# Mutational analysis of a nanobody designed against a RelE/ParE family toxin

The target was a type II toxin-antitoxin system RelE/ParE family toxin from Hyphomicrobiales.

Target sequence: MRRVLLTAAAQADIEEALDWYKERAPAVVPRFREALQVAVARIAENSKQFPILSHQTRRVLLRRFPYIVIFRETRDRAYIVAVFHASRDIRKFH

Starting nanobody, numbered sequentially along the chain: QVQLVESGGGLVQAGGSLRLSCAASGSKLRDYDTGWYRQAPGKQRELVAAILLFNVKSYADSVKGRFTLSRDNAKNTVYLQMNSLKPEDTAVYYCNVEKDREYWGQGTQVTVSS

The two are predicted to dock like this:
Amino acid sequence: MRRVLLTAAAQADIEEALDWYKERAPAVVPRFREALQVAVARIAENSKQFPILSHQTRRVLLRRFPYIVIFRETRDRAYIVAVFHASRDIRKFH
Amino acid sequence: QVQLVESGGGLVQAGGSLRLSCAASGSKLRDYDTGWYRQAPGKQRELVAAILLFNVKSYADSVKGRFTLSRDNAKNTVYLQMNSLKPEDTAVYYCNVEKDREYWGQGTQVTVSS
């Protein structure tokens, strides 16, 4: 079991996604939050199950949402460093 | 500075229950990642339960289904409800919070007799 923390950049990414849903589909917001909760729980329990993206980073696709969570891990922590729409070019993390 | 005070430890028979409390001052607990650790004599300190991002609660396999976390933001306190206690749960229990740095409580002793 590993502690999971959020960088300022990732926090801003999440707020951007939430603001987009609040304006267009406010009923979806609780489900998006739940998908994030599930991703955090899975990272905390077994971060190694997720594929390596580049360097010491891994990626998680949110359930039922086209968003990707990028995290970096240390021995006892996982740091979520980005959250962005899957249509974005993620090659920048390679 | 964040100050943490644990309470609620004690001696209990196997199968019994205890509720540990961690009262914080100097900052709001809702802004922190909160964990409960335990350390038995001669053992390394281990993380047993945590309230993570988005209020995600996570538990070590050894306590899953028996221990329950909760937070009362009005009282700025985190609770660890420990049910179906076993002798293996005997340890000093520490509250920990983390944001930019870690802060630790002094610990509370839990002793489970057979």

All structures and effects on binding were computed rather than measured, each outcome reflecting how a predicted interface was rated.

1. Val56→Asp + Tyr59→Arg, both in CDR2, ranked far worse than the starting nanobody, which remained the template (the best design so far). Val56 had rested against Gln37, Val40 and Ala41 of a target helix, while Tyr59 only grazed target Met1. The variant could not be placed reliably. A charge on that largely nonpolar helical patch was a plausible cause, although the two mutations were not separated.

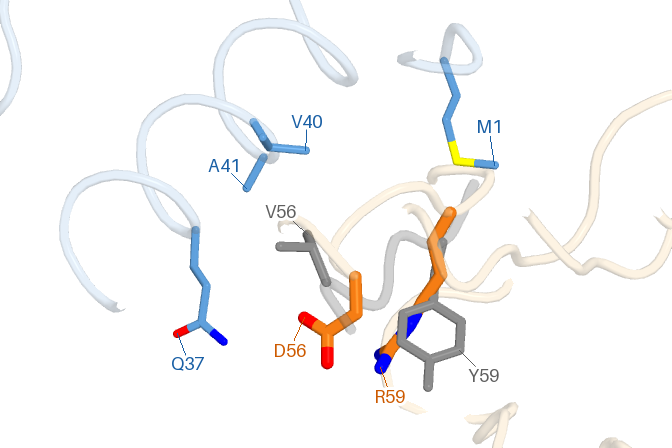
Val56→Asp + Tyr59→Arg laid onto the template pose, with old side chains in gray, new ones in orange and target Met1, Gln37, Val40 and Ala41 in blue. Each close-up shows one of several predicted models, with close polar atoms joined by dashes; some don't hold up in repeat predictions, and the text doesn't count them.

2. Asp33→Trp + Glu102→Pro was predicted to be strongly deleterious. Asp33 in CDR1 had touched target Leu5 and held target Arg3 through a salt bridge and a backbone hydrogen bond, and Glu102 in CDR3 had paired with target Arg77. No dependable complex emerged. The loss of acidic partners for these arginines, the bulk of tryptophan or the rigidity of proline could each have contributed.

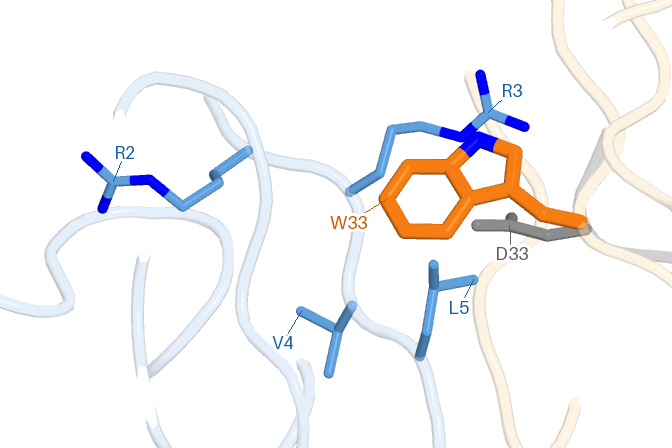
Asp33→Trp laid onto the template pose, beside target Arg2, Arg3, Val4 and Leu5.

3. With Val56→Glu + Tyr59→Phe, the modelled interface deteriorated sharply, and the nanobody's position became uncertain. Phenylalanine preserved the ring at position 59, which had hardly reached the target. Together with variant 1, this suggested that the helical patch around target Val40 and Ala41 accepted a carboxylate poorly in place of valine.

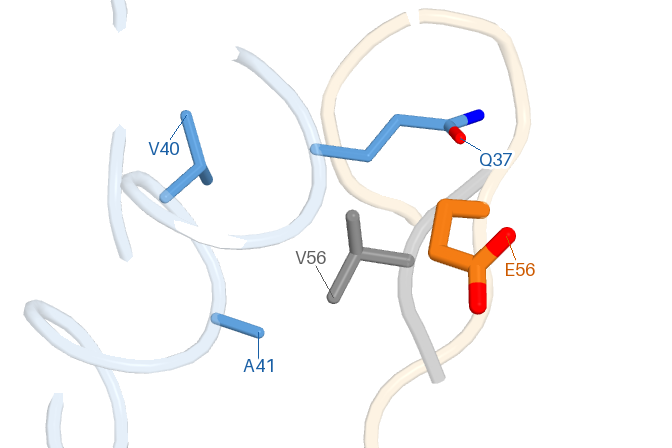
Val56→Glu with target Gln37, Val40 and Ala41.

4. Leu53→Tyr + Val56→Thr was inferior to the template by the score. Leu53 in CDR2 had bridged the target's Val4–Leu6 strand and helix residue Val40. Tyrosine may have been too large for that space, and threonine added a hydroxyl where Val56 had met the helix. Without a trustworthy pose, neither explanation could be checked.

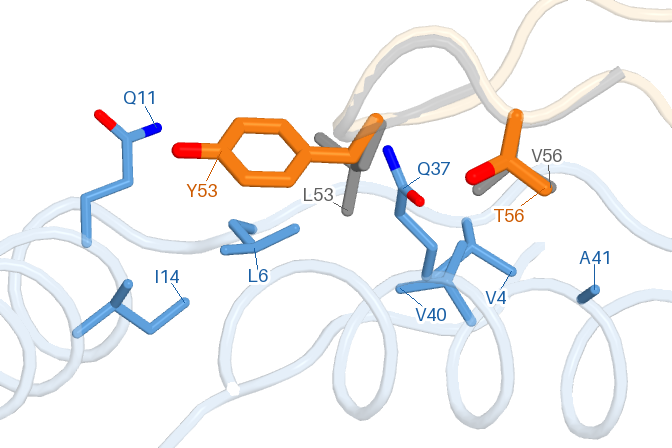
Leu53→Tyr + Val56→Thr with target Val4, Leu6, Gln11, Ile14, Gln37, Val40 and Ala41.

5. Asp31→Glu + Asp100→Val ranked better and became the template. The first mutation lengthened an acidic side chain in CDR1, and the second removed a charge from CDR3. Neither position touched the target consistently before or after, so the contacts did not explain the gain.

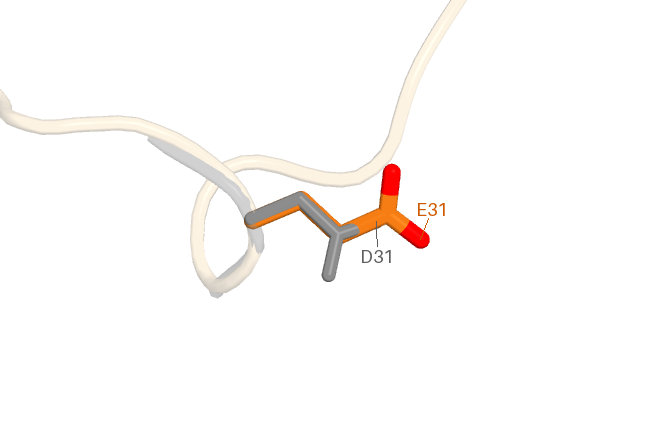
Asp31→Glu, with no target residue near enough to be drawn.

6. Leu52→Met + Phe54→Asn was computed to be highly unfavorable. In the template's CDR2, Leu52 lay against target Arg3 and Val40, while Phe54 covered target Leu36, Gln37 and Val40 and made a backbone hydrogen bond to Gln37. The variant had no well-defined binding mode. A small, polar asparagine was probably a poor cover for this helix face, though methionine may have shared the blame.

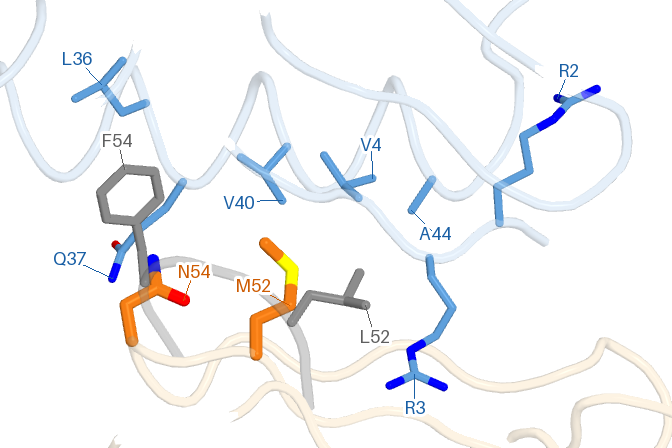
Leu52→Met + Phe54→Asn laid onto the template pose, near target Arg3, Val4, Leu36, Gln37, Val40 and Ala44.

7. Val97→Arg + Glu98→Asp, in CDR3, ranked far worse. Glu98 had leaned on target Leu5 and formed a salt bridge with target Arg77, and Val97 had only skimmed target Arg3. The new contacts could not be assigned with confidence. Aspartate kept the charge but may have lacked the reach, while arginine added positive charge near an already basic surface.

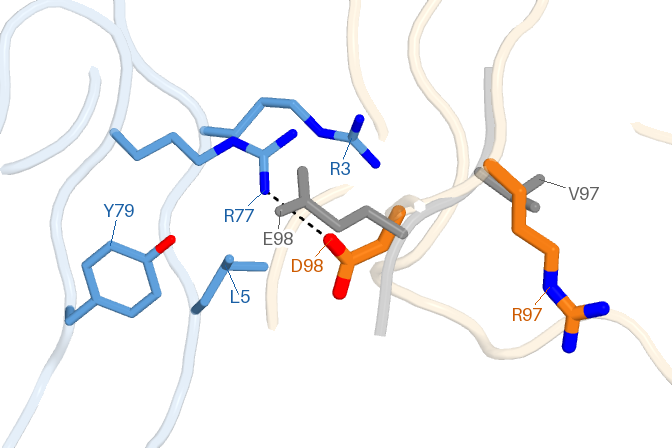
Val97→Arg + Glu98→Asp with target Arg3, Leu5, Arg77 and Tyr79.

8. For Leu52→Met + Ser58→Thr, the modelled interface deteriorated. Met52 kept the contact with target Arg3 but exchanged target Val40 for Val4 and Ala44. Thr58 met target Met1 as serine had, and nanobody Ala50 newly touched target Arg3. The added contacts brought no net benefit, possibly because branched leucine fitted against Val40 better than flexible methionine.

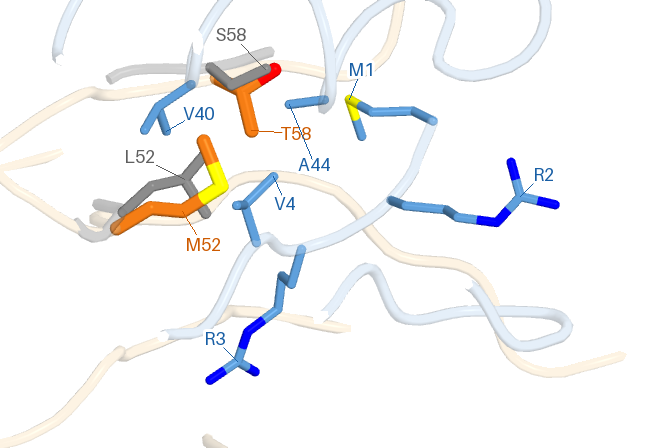
Leu52→Met + Ser58→Thr with target Met1, Arg2, Arg3, Val4, Val40 and Ala44.

9. Leu53→Val + Phe54→Trp was predicted to be deleterious. The shorter Val53 retained target Leu6 and Val40 but no longer reached Val4 or Leu5. Trp54 extended to target Leu6 and Ile14 and gave up packing against Gln37, although the backbone hydrogen bond survived. Nanobody Ser58 also lost target Met1. The larger ring apparently did not make up for thinner coverage of the target strand.

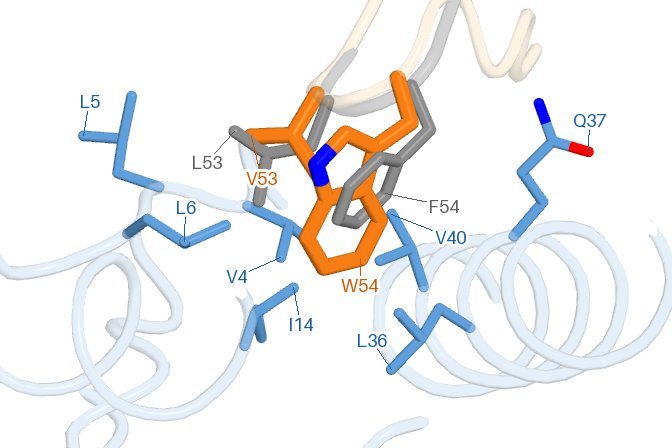
Leu53→Val + Phe54→Trp with target Val4, Leu5, Leu6, Ile14, Leu36, Gln37 and Val40.

10. Thr34→Ile + Glu98→Ile was markedly inferior by the score and gave no reliable pose. Thr34 in CDR1 had made only marginal contact with target Arg3, whereas Glu98 had paired with target Arg77, which isoleucine could not do. As in variant 7, losing this glutamate was a likely cause, but neither variant changed it alone.

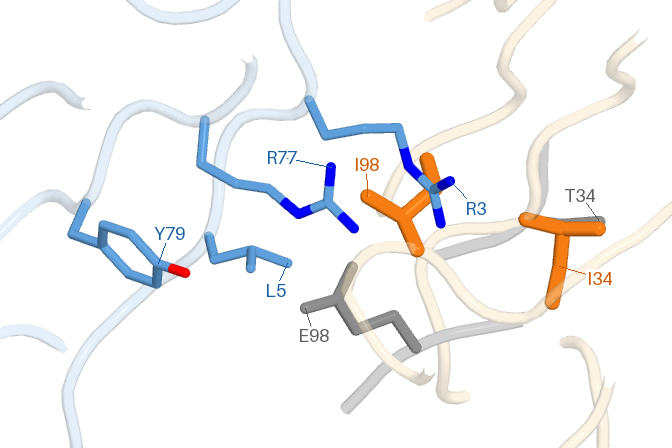
Thr34→Ile + Glu98→Ile laid onto the template pose, beside target Arg3, Leu5, Arg77 and Tyr79.

11. With Leu53→Ile + Asn55→Asp, the modelled interface improved, and both mutations were carried forward. Ile53 kept leucine's contacts with target Val4, Leu5, Leu6 and Val40, and position 55 still had no lasting partner. Nearby, nanobody Leu52 gained target Val4, and Phe54 shifted its packing from target Gln37 to Ile14. Isoleucine may have seated CDR2 more snugly, although the added negative charge could also have helped.

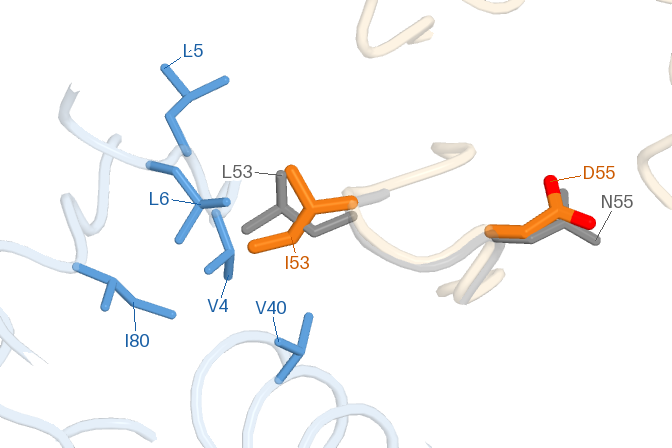
Leu53→Ile + Asn55→Asp with target Val4, Leu5, Leu6, Val40 and Ile80.

12. Ile53→Tyr + Tyr59→Trp ranked far worse than the new template. Tyr53 touched target Leu6 and Gln11, abandoning Val4, Leu5 and Val40, and the neighboring Phe54 traded target Val40 for Gln37. Trp59 remained at the fringe of target Met1. In line with variant 4, tyrosine seemed too bulky for the space between strand and helix.

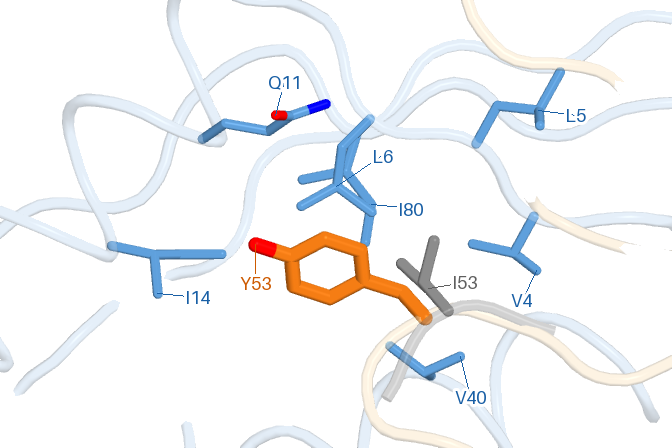
Ile53→Tyr with target Val4, Leu5, Leu6, Gln11, Ile14, Val40 and Ile80.

13. Asp33→Val + Gly35→Asp, in CDR1, was computed to be unfavorable. Val33 stayed against target Leu5 but lacked aspartate's backbone hydrogen bond to target Arg3. Asp35 packed against Arg3 and formed a salt bridge with it, where glycine had scarcely made contact, and nanobody Glu98 and Glu102 also paired with that arginine. These gains did not explain the decline; burying or crowding another carboxylate was one possible cost.

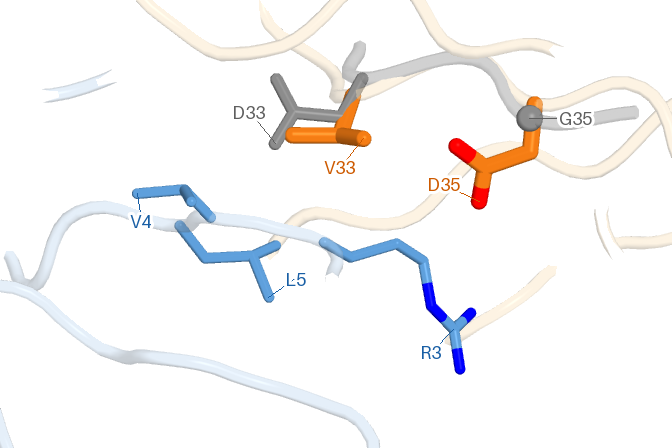
Asp33→Val + Gly35→Asp with target Arg3, Val4 and Leu5.

14. Asp33→Val + Phe54→Leu was superior by the score and became the template. Val33 lost the backbone hydrogen bond to target Arg3 but packed against both Arg3 and Leu5. That arginine left nanobody Leu47 and gained salt bridges with Glu98 and Glu102. Leu54 kept target Leu36 and the backbone hydrogen bond to Gln37, while releasing Ile14 and Val40. Removing Asp33 may have freed Arg3 to pair with CDR3, although the contribution of Leu54 was not isolated. The comparison also pointed to Asp35 as a likely liability in variant 13.

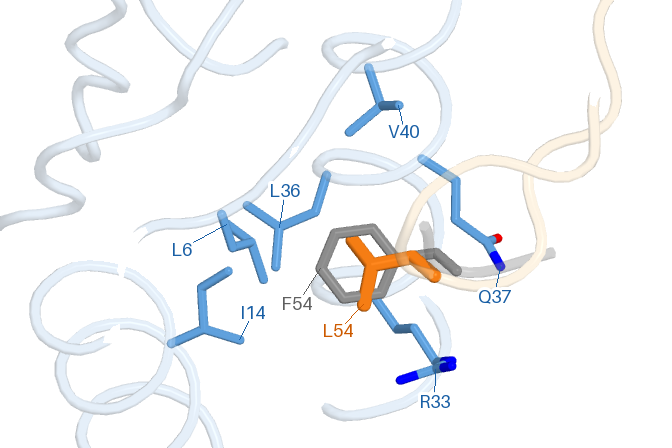
Phe54→Leu with target Leu6, Ile14, Arg33, Leu36, Gln37 and Val40.

15. Leu52→Glu + Tyr59→His was predicted to be severely deleterious. Glu52 still touched target Arg3 and Val4 and added a hydrogen bond to the Val4 backbone, but it lost Val40. Nanobody Glu102 no longer paired with target Arg3, and His59 remained peripheral. As with methionine in variant 8, the decline accompanied a loss of contact with Val40, suggesting that nonpolar packing mattered more here than a new polar bond.

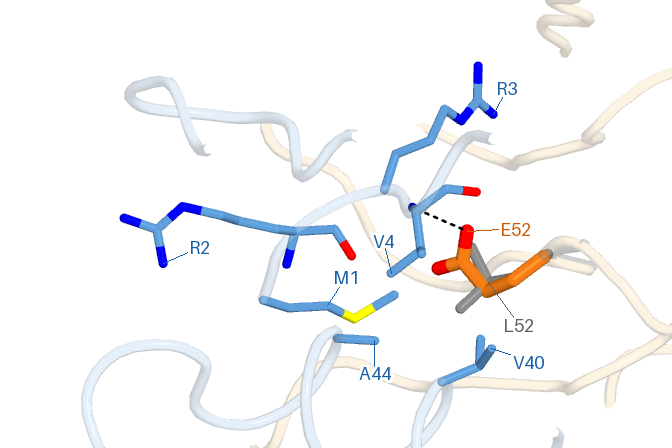
Leu52→Glu with target Met1, Arg2, Arg3, Val4, Val40 and Ala44.

16. With Val33→Thr + Leu54→Ser, the modelled interface deteriorated greatly, and no convincing arrangement of the chains was found. Both mutations put hydroxyl groups at sites of nonpolar packing: Val33 had lain against target Arg3 and Leu5, and Leu54 against target Leu36. The result echoed variant 6, which also placed a small polar residue at position 54.

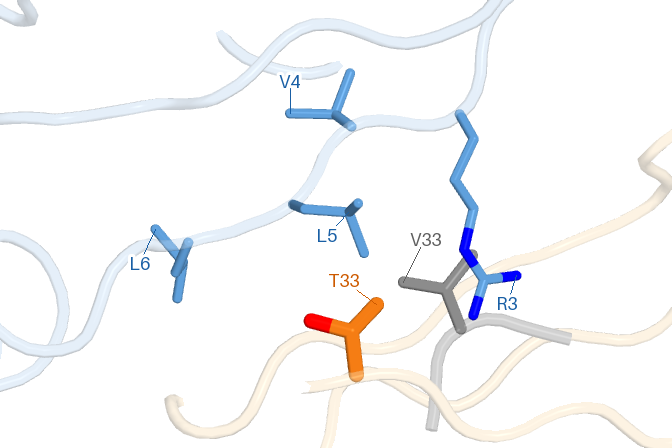
Val33→Thr with target Arg3, Val4, Leu5 and Leu6.

17. Val33→Glu + Leu54→Phe was predicted to be about neutral, and the template was retained. Glu33 kept target Leu5 and formed a salt bridge and a backbone hydrogen bond with target Arg3. Phe54 recovered target Ile14 and Val40, and nanobody Leu47 again touched Arg3. Losses elsewhere appeared to offset these gains: Ile53 released target Leu5, Ser58 released target Met1, and Glu102 lost its salt bridge with Arg3.

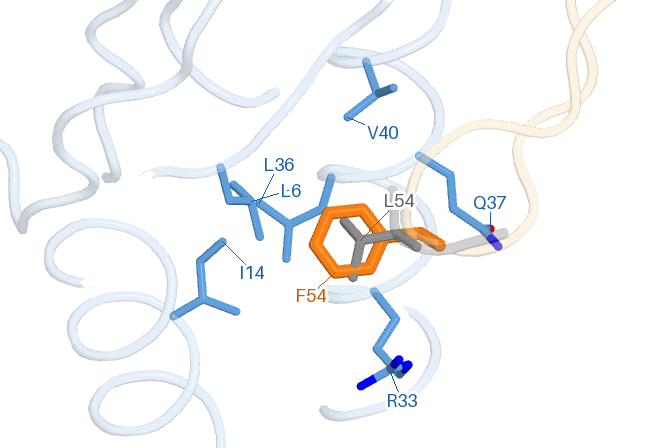
Leu54→Phe with target Leu6, Ile14, Arg33, Leu36, Gln37 and Val40.

The best design overall was variant 14, which carried Asp31→Glu + Asp33→Val + Leu53→Ile + Phe54→Leu + Asn55→Asp + Asp100→Val. It ranked far better than the starting nanobody, and its interface was predicted with confidence.

Final sequence: QVQLVESGGGLVQAGGSLRLSCAASGSKLREYVTGWYRQAPGKQRELVAAILILDVKSYADSVKGRFTLSRDNAKNTVYLQMNSLKPEDTAVYYCNVEKVREYWGQGTQVTVSS

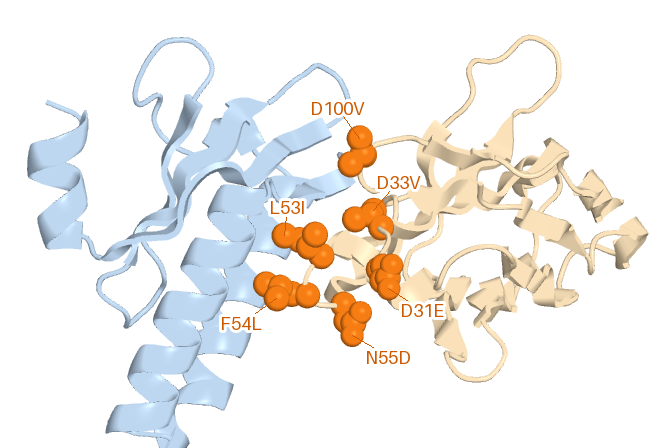
The whole final complex, with the target in pale blue, the nanobody in pale orange and side chains that differ from the start as orange spheres.

Against this target, the predictions favored a nonpolar CDR2 spanning the target's Arg3–Leu6 strand and the helix around Val40. Nanobody Leu52 and Ile53 each touched both elements, and Val56 covered the helix. Position 54 accepted leucine or phenylalanine, depending on the accompanying residues, and both kept the backbone hydrogen bond to target Gln37.

Beside this patch, the predictions favored long acidic side chains, Glu98 and Glu102, paired with target Arg3 and Arg77. Nanobody Val33 packed against Arg3 and Asn96 hydrogen-bonded to it, while Glu33 together with Phe54 was a comparable alternative. Leu47 and Ser58 against target Met1, and Lys64 paired with target Glu45, completed the interface.

The predictions disfavored variants with acidic residues at nanobody positions 35, 52 or 56, methionine at 52, tyrosine or valine at 53, small polar residues at 54, or replacements of Glu98 or Glu102. Because every variant carried two mutations, these single-position preferences remained inferences. Taken together, they pointed to well-fitted hydrophobic side chains between strand and helix, with glutamates positioned to meet the target's arginines.